# Side-chain replacements in an antibody Fv against a Spaetzle domain

The target is a Spaetzle domain-containing protein from Microgastrinae: MGFNNFRSSNERHIRFTPESDKIIFPTEKPSEPEINYTPELAPGCYNSTFCEYVPNYPKEYVKHTIKNMEDLKYLSFVDESPEISQRIDLPEDDSLCTVDSTVIFPKSARNKQNEWLFIINENSFLQGVRIERCVAENTSCKLIEGFAEGYMTSCRQKFIYRQLAAITTNGTVGPDWFSFPSSCCCHVKFNGNPLQRIASARMSINNNNNN

The starting binder is an antibody Fv: VH: DVQLQESGPSLVKPSQTLSLTCSVTGDSITRGYWSWIRKFPGNRLEYMGYVSSRGNTYYNPSLKSRISITRDTSKNQYYLDLNSVTTEDTATYYCANHPLDYWGQGTLVTVSA VL: DIVLTQSPATLSVTPGNSVSLSCRASQSVRRLLHWYQQKSHESPRLLIKYAKTLESGIPSRFSGSGSGTDFTLSINSVETEDFGMYFCQQEPEDPLTFGGGTKLEIK

This is the structural model for those sequences.
Amino acid sequence: MGFNNFRSSNERHIRFTPESDKIIFPTEKPSEPEINYTPELAPGCYNSTFCEYVPNYPKEYVKHTIKNMEDLKYLSFVDESPEISQRIDLPEDDSLCTVDSTVIFPKSARNKQNEWLFIINENSFLQGVRIERCVAENTSCKLIEGFAEGYMTSCRQKFIYRQLAAITTNGTVGPDWFSFPSSCCCHVKFNGNPLQRIASARMSINNNNNN
Amino acid sequence: DVQLQESGPSLVKPSQTLSLTCSVTGDSITRGYWSWIRKFPGNRLEYMGYVSSRGNTYYNPSLKSRISITRDTSKNQYYLDLNSVTTEDTATYYCANHPLDYWGQGTLVTVSA
Amino acid sequence: DIVLTQSPATLSVTPGNSVSLSCRASQSVRRLLHWYQQKSHESPRLLIKYAKTLESGIPSRFSGSGSGTDFTLSINSVETEDFGMYFCQQEPEDPLTFGGGTKLEIK
């Protein structure tokens, strides 16, 4: 139950064309479907480190695996929601960068090796991660008018690694470290090079000498 | 920019197979998920299914074994086949990517004798 | 299947006024709810993803709120180009399902 026809499709009108890992002949006994433990990259999260919707998510395998995860039970934790925290998500003062904070429940995420793995997230074992995203990454920070000449500001997305229970590519379950947007911070960079200003003044002086 | 365009017959007789083509430009159908959705008279939308980046398919159980979604990566096209149609299959059919942010213009298919 | 119930079925409004459209899910979809606009003779257009995030190019007079089972799409100061159908759609459970729609029409 819950098997939503997540099987390999055949190419159009192909009865004998090899699929990636299976060839089905009319006289051969069908093998049991093989679970693909590698998440498919979803376009809705193409530029993200995680996906909350993964079409080939192996729901029934995950439910079965959860029953045998007593030594990983400590990972079943949901971060505090900004809305549940009442006025904690309201800054005492004005923020330099506009942010969007929420709790997400990833079904796949990118680990330290840049591999995408399935994350255990079903009703009996939830792993909720509070994230914070820049609304407008790489734009100038708010409220900083009259900052010293030659300085530039930008809002930059920071990431942290979070340990979550995941399914490895061979189907075993275990902890791994996954990247999540953690905060949006204002960065200040000196862009006015004193040597460049001196060089520009020298070129100005050189042009005047031609006068 | 991604663009999707449905093509196929506008009239299909009952018990026949409805066959539609979605032509995709601006992106490869080997990236992402490619869906079929239909809108019935009365404005009810039904998600029919998708083909994934690896060629895996998902079909709405309401359509059972009547539906087939296939693709031709060399033509950058994917297809809907709906078998044994009845007048209740009269609808406007849309192709779309996932997460359903690019849709085709839609094609009205009428099932009548 | 998750049933999405939209209300009202029809909403008549004078341009310049603000409106709110409701979508209620039969079970929690957390924040994985999306809103679409469909004008006459056009295909649906994504307005808001994940309950409250505006899609690129959508005017700021549109906003979304809610989580769990109760969701609201708000349009501040309705403009003439906003009339049409609005649908909500849930993501976490296959099959993906849509609400029955709300028709926004000129009063």
């Amino acid at each position: 139950m819950g098997f939503n026809n997540f099987r390999s499709s055949n190419e159009r009108h192909i009865r004998f064309t090899p699929e990636s890992d299976k060839i089905i002949f009319p006289t051969e006994k069908p093998s049991e479907p093989e679970i693909n433990y590698t998440p498919e990259l979803a376009p809705g999260c193409y530029n993200s480190t995680f996906c909350e919707y993964v079409p080939n998510y192996p729901k029934e395998y995950v439910k079965h695996t959860i029953k045998n995860m007593e030594d990983l039970k400590y990972l079943s934790f949901v971060d505090e929601s900004p809305e549940i925290s009442q006025r904690i998500d309201l800054p005492e003062d004005d923020s330099l960068c506009t942010v969007d904070s929420t709790v997400i429940f990833p079904k796949s995420a990118r680990n330290k090796q840049n591999e995408w793995l399935f994350i255990i997230n079903e009703n009996s074992f939830l792993q909720g991660v509070r994230i914070e995203r820049c609304v407008a990454e790489n734009t100038s920070c708010k409220l900083i008018e009259g900052f010293a000449e030659g300085y530039m500001t930008s809002c930059r997305q920071k990431f942290i690694y979070r340990q979550l229970a995941a399914i490895t590519t061979n189907g075993t379950v275990g902890p791994d470290w996954f990247s999540f947007p953690s905060s949006c911070c204002c960065h200040v960079k000196f862009n006015g090079n004193p040597l460049q200003r001196i060089a520009s003044a020298r070129m100005s002086i050189n042009n005047n000498n031609n006068n | 920019d991604v663009q999707l365009q449905e093509s196929g017959p506008s009239l299909v007789k009952p018990s026949q197979t409805l066959s539609l083509t979605c032509s995709v430009t601006g992106d490869s159908i080997t990236r992402g998920y490619w869906s079929w959705i239909r809108k019935f008279p009365g404005n009810r939308l039904e998600y029919m299914g998708y083909v994934s980046s690896r060629g895996n398919t998902y079909y709405n159980p309401s359509l059972k074994s009547r539906i087939s979604i296939t693709r031709d990566t060399s033509k950058n096209q994917y297809y809907l086949d709906l078998n044994s149609v009845t007048t209740e299959d009269t609808a406007t059919y849309y192709c779309a990517n996932h997460p359903l942010d690019y849709w085709g213009q839609g094609t009205l298919v009428t099932v009548s004798a | 299947d998750i049933v999405l119930t939209q209300s009202p079925a029809t909403l008549s409004v004078t341009p310049g006024n603000s409106v709110s459209l409701s979508c209620r899910a039969s079970q929690s979809v957390r924040r994985l709810l999306h809103w679409y606009q469909q004008k006459s003779h056009e295909s649906p257009r994504l307005l808001i993803k994940y309950a409250k995030t505006l899609e690129s190019g959508i005017p700021s007079r549109f906003s979304g709120s809610g989580s769990g089972t109760d969701f609201t799409l708000s349009i501040n100061s309705v403009e003439t180009e906003d009339f049409g159908m609005y649908f909500c759609q849930q993501e976490p459970e296959d099959p993906l399902t849509f609400g029955g729609g709300t028709k926004l029409e000129i009063k």

The target site comprises loop residues E40–P43, E52, Y53, P55, N56, F105, K107 and N123, strand residues T102, I104, L126 and R133, and helical K59 and E83. Binder residues are marked VH or VL, and numbering is sequential along each chain, without an antibody numbering scheme.

All structures are models, and every binding outcome is predicted from them rather than measured. Each design modifies the current lead, the best so far, and is compared with it. The first lead is the starting Fv, which has no reliably modelled position on the target.

## 1. VH G55H and VL R30L

These replacements enlarge a CDR-H2 glycine and remove a CDR-L1 charge, neither of which has a known partner. The change seems to hurt predicted binding. The Fv remains unplaced, so contacts offer no explanation.

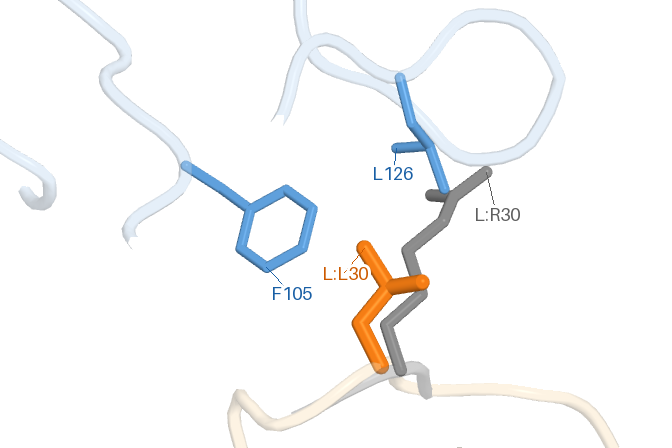
VL R30L near target F105 and L126, with the old binder overlaid on the new pose (old side chain gray, new orange, target blue). The close-ups each come from a single predicted structure, whose polar contacts are dashed; a bond that most other predictions lack is treated as absent in the text.

## 2. VH Y33K and VH S53Y

CDR-H1 loses an aromatic ring and CDR-H2 gains one, again without known contacts. Carrying both, the binder is predicted to bind worse than the current lead. No dependable pose emerges, and the two effects cannot be separated.

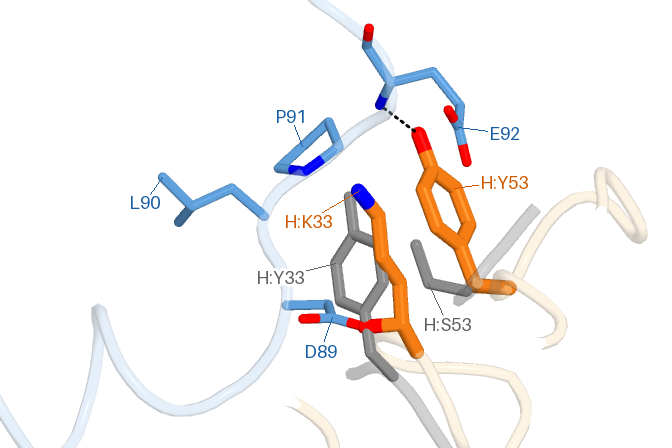
VH Y33K and S53Y near target D89, L90, P91 and E92, with the old binder overlaid on the new pose.

## 3. VH Y59W

A CDR-H2 tyrosine with no established partner becomes the bulkier tryptophan. This replacement is expected to lower affinity for the target. The binding geometry stays uncertain, leaving the cause unknown.

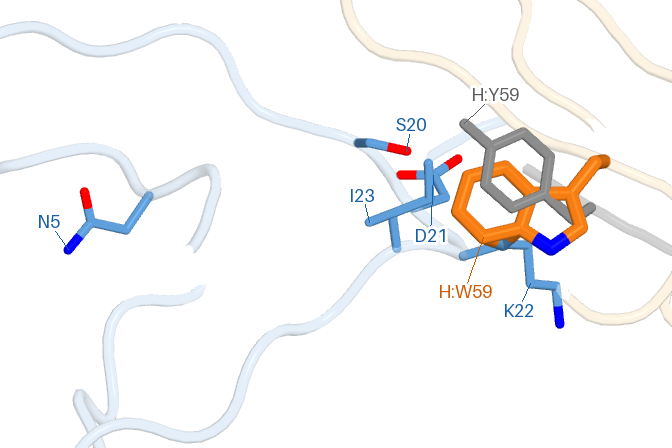
VH Y59W with target N5 and S20–I23.

## 4. VH H98I and VL E91M

Polar residues in CDR-H3 and CDR-L3, neither with defined contacts, become hydrophobic. Following these replacements, the complex shows improved predicted binding, and this design becomes the current lead.

The Fv now has a credible pose, with VH I98 and VL M91 both resting against target Y53. Nonpolar side chains plausibly cover that ring at a lower desolvation cost than histidine and glutamate, though neither replacement can be credited alone.

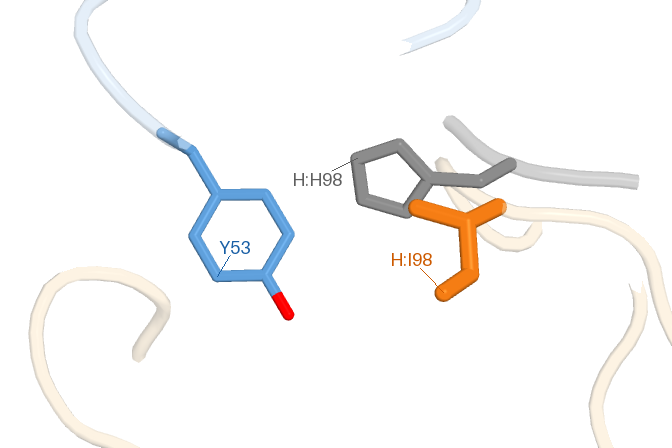
VH H98I beside target Y53.

## 5. VL R30Y

VL R30, which lies against target F105, becomes tyrosine. With this replacement, the binder is expected to bind much less tightly. The pose is no longer dependable. Pairing aromatic rings is chemically reasonable, and the contacts do not explain the loss in this background.

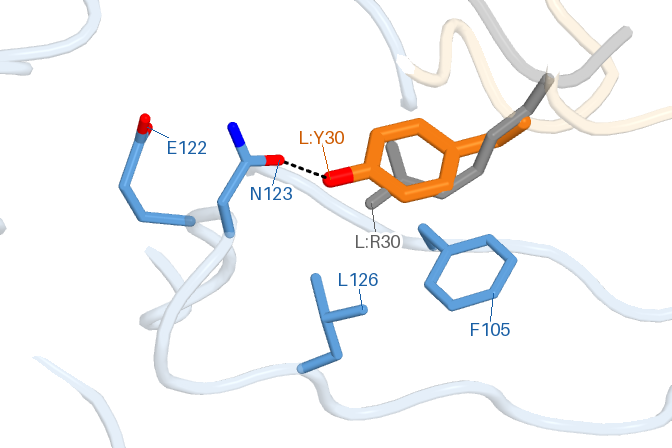
VL R30Y with target F105, E122, N123 and L126.

## 6. VH Y33K

Lysine replaces a tyrosine that hydrogen-bonds to target E40, including its backbone, and packs against E40, L41, A42 and P55. The change seems to hurt predicted binding severely, and the pose becomes uncertain. Although lysine could pair with E40, it probably cannot reproduce the ring's broad packing and precisely placed hydroxyl.

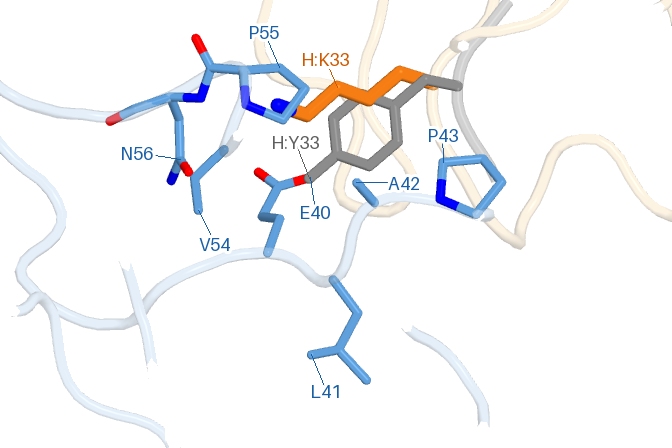
VH Y33K, overlaid on the earlier pose, with target E40–P43 and V54–N56.

## 7. VL M91Y

The methionine resting on target Y53 becomes tyrosine. Carrying it, the binder is predicted to bind far worse than the current lead. No reliable placement remains. The space beside target Y53 may accommodate a flexible nonpolar chain more readily than a rigid ring.

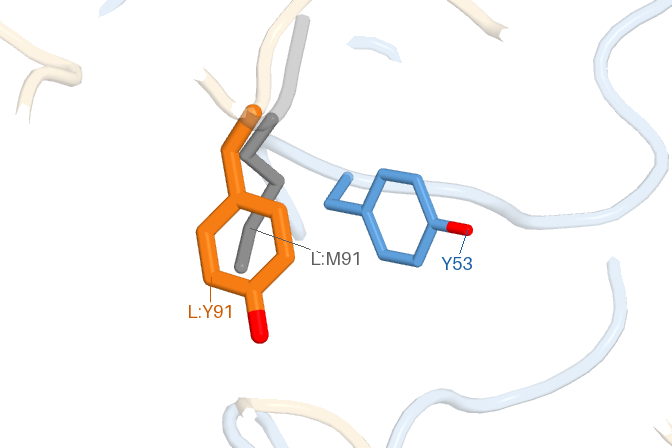
VL M91Y beside target Y53.

## 8. VH Y58F and VL R30Y

VH Y58, which has no persistent target contact, loses its hydroxyl, while tyrosine replaces the VL arginine against target F105. The pair is expected to lower affinity sharply, and the pose is again unresolved. VL R30Y alone behaves similarly, so little can be learned about VH Y58F.

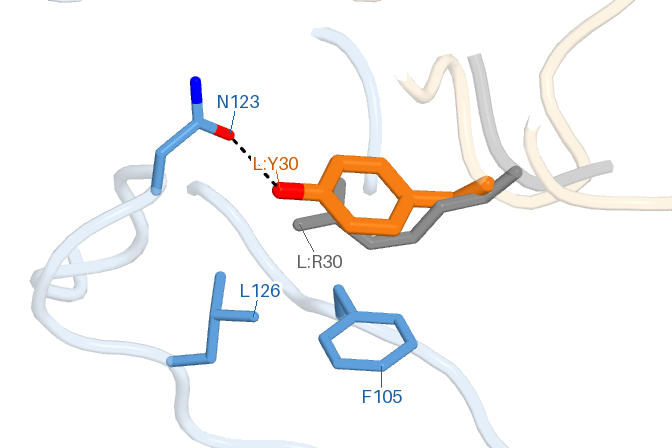
VL R30Y with target F105, N123 and L126.

## 9. VL R30Y and VL P92D

The same replacement beside target F105 accompanies an aspartate in place of a CDR-L3 proline that only grazes target K107. Following both, the complex shows improved predicted binding and becomes the current lead.

VL D92 makes a salt bridge and a backbone hydrogen bond with target K107. VL Y30 packs against target F105 and L126 and hydrogen-bonds to N123, while VL D94 gains packing with target Y53. Only VL P92D distinguishes this design from design 5, suggesting that an anchor at K107 secures a pose in which the tyrosine fits.

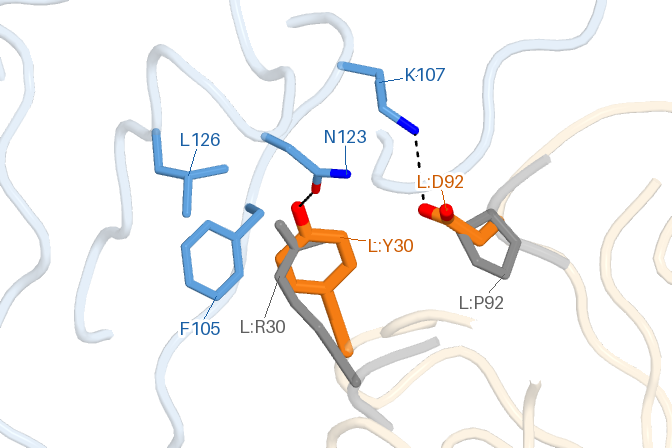
VL R30Y and P92D with target F105, K107, N123 and L126.

## 10. VH S53Y

A CDR-H2 serine in marginal contact with target E40 becomes tyrosine. With it, the binder is expected to bind much more tightly, making this the current lead.

VH Y53 covers target E40 and L41 and hydrogen-bonds to the L41 backbone. Its longer reach apparently outweighs the contacts that VH S52 and R54 lose with E40. In design 2, the same replacement lacked both an established pose and VH Y33, which may explain the contrast.

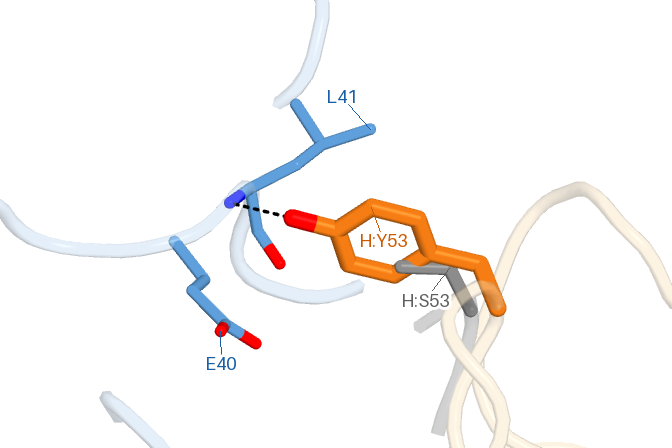
VH S53Y with target E40 and L41, the old binder overlaid on the new pose.

## 11. VH Y33W and VL E93D

VH Y33 now hydrogen-bonds to the target L41 backbone and packs against A42, P43 and P55, while VL E93 forms a salt bridge with target K59. Enlarging the first and shortening the second seems to hurt predicted binding greatly.

VL D93 keeps the salt bridge and adds packing. VH W33 packs more widely and hydrogen-bonds to target E40, and VH Y50 gains a bond to the target P55 backbone. The bond from position 33 to L41 disappears, however. That loss may matter, but the contacts scarcely explain so large a decline, and neither replacement is isolated.

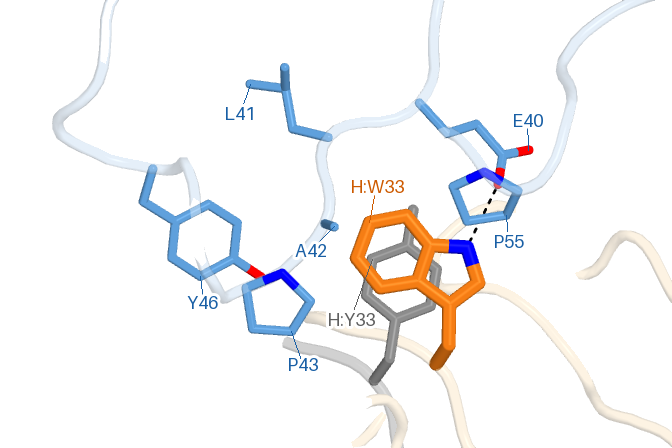
VH Y33W with target E40–P43, Y46 and P55.

## 12. VL Y30K

Lysine replaces the tyrosine lying across target F105 and L126. Carrying it, the binder is predicted to bind about as well as the current lead, which is retained. VL K30 keeps the F105 contact but loses L126, suggesting that a long aliphatic stem suffices in this background.

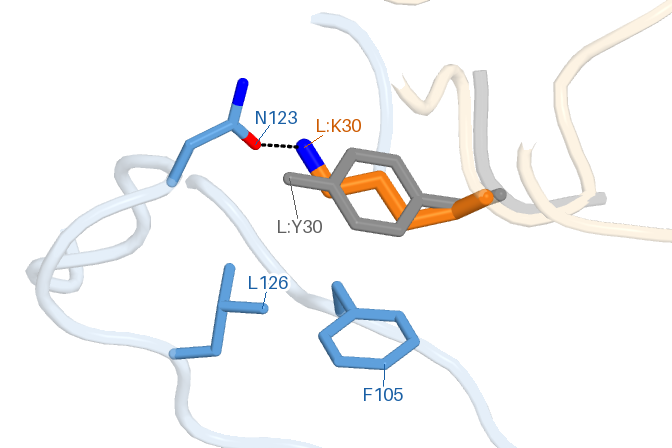
VL Y30K with target F105, N123 and L126.

## 13. VL Y30Q and VL K52Y

The tyrosine on target F105 and L126 becomes glutamine, and the CDR-L2 lysine salt-bridged to target E83 becomes tyrosine. Together they are expected to lower affinity.

VL Q30 retains F105 and hydrogen-bonds to target N123, while VL Y52 trades the salt bridge for a hydrogen bond to target T102. Since design 12 tolerates losing L126, the broken charge pair is the likelier cause, although it is not tested separately.

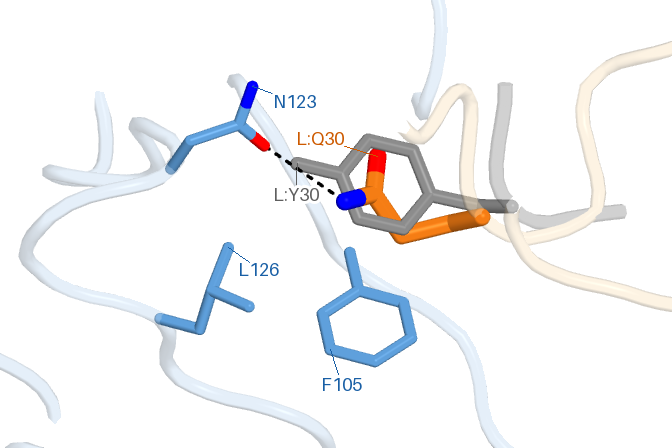
VL Y30Q with target F105, N123 and L126.

## 14. VL Y30R and VL D94E

Arginine returns in place of the tyrosine on target F105 and L126. VL D94, which packs against and hydrogen-bonds to target Y53, is lengthened. Following these replacements, the complex shows impaired predicted binding.

VL R30 keeps only F105. VL E94 still hydrogen-bonds to target Y53, but packs against P55 and bonds to the N56 backbone. The pose shifts and VL D92 loses its salt bridge with target K107. The longer acid may displace CDR-L3, though the arginine could contribute.

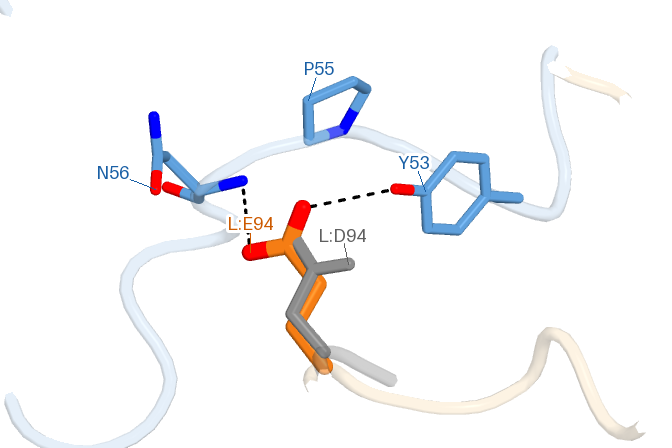
VL D94E with target Y53, P55 and N56, the old binder overlaid on the new pose.

## 15. VH Y50G and VL R31Q

Glycine replaces a tyrosine that packs against target P55 and hydrogen-bonds to N56. Glutamine replaces an arginine that salt-bridges target E52 and rests on I104, near the like-charged R133. With both, the binder is expected to bind far less tightly.

The Fv can no longer be placed reliably. Losing the ring and the charge pair probably outweighs any relief of repulsion, though their shares are unknown.

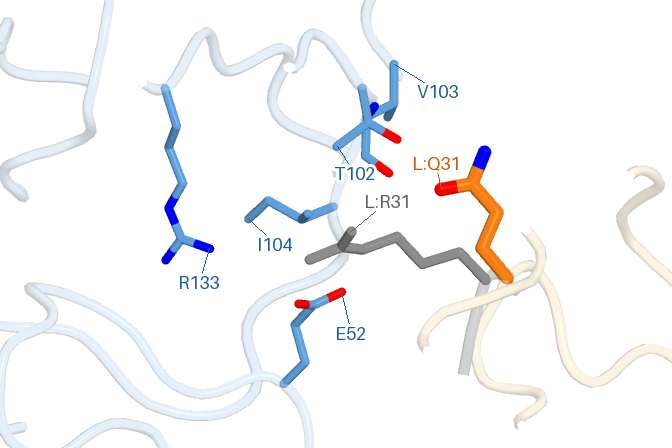
VL R31Q, overlaid on the earlier pose, with target E52, T102–I104 and R133.

## What the target wants

Design 10 is the best overall, with a confidently modelled interface and far better predicted binding than the start. It carries VH S53Y and H98I with VL R30Y, E91M and P92D.

Its sequence is: VH: DVQLQESGPSLVKPSQTLSLTCSVTGDSITRGYWSWIRKFPGNRLEYMGYVSYRGNTYYNPSLKSRISITRDTSKNQYYLDLNSVTTEDTATYYCANIPLDYWGQGTLVTVSA VL: DIVLTQSPATLSVTPGNSVSLSCRASQSVYRLLHWYQQKSHESPRLLIKYAKTLESGIPSRFSGSGSGTDFTLSINSVETEDFGMYFCQQMDEDPLTFGGGTKLEIK

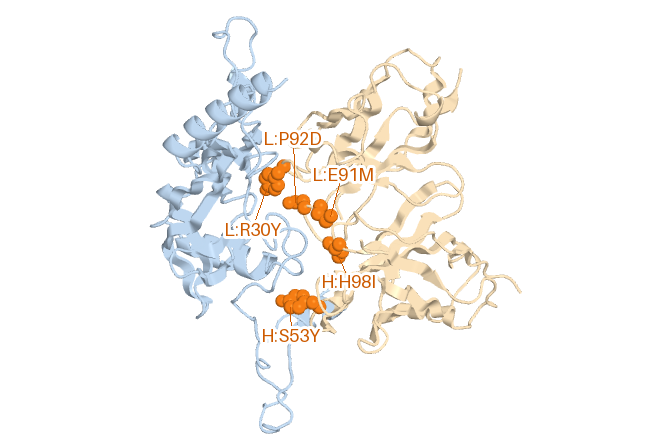
The final complex, with the target pale blue, the binder pale orange and side chains that differ from the start as orange spheres.

The predictions favor tyrosines at VH 33 and 53, whose rings cover the target E40–P43 loop while they hydrogen-bond to its backbone. VH Y50 extends this surface to target P55 and N56. Nonpolar residues suit VH 98, which finally rests on target P43, and VL 91, which joins VL D94 and L96 around target Y53.

In VL, the models favor complementary charges: D92 for target K107, E93 for K59, R31 for E52 and K52 for E83, although most of this evidence comes from paired replacements. With VL D92 present, VL 30 accepts tyrosine or lysine against target F105.

The predictions most clearly disfavor VH Y33K, VL M91Y, and VL R30Y without D92. More tentatively, they argue against enlarging VH Y33, removing the VH Y50 ring, lengthening VL D94 or giving up the salt bridges.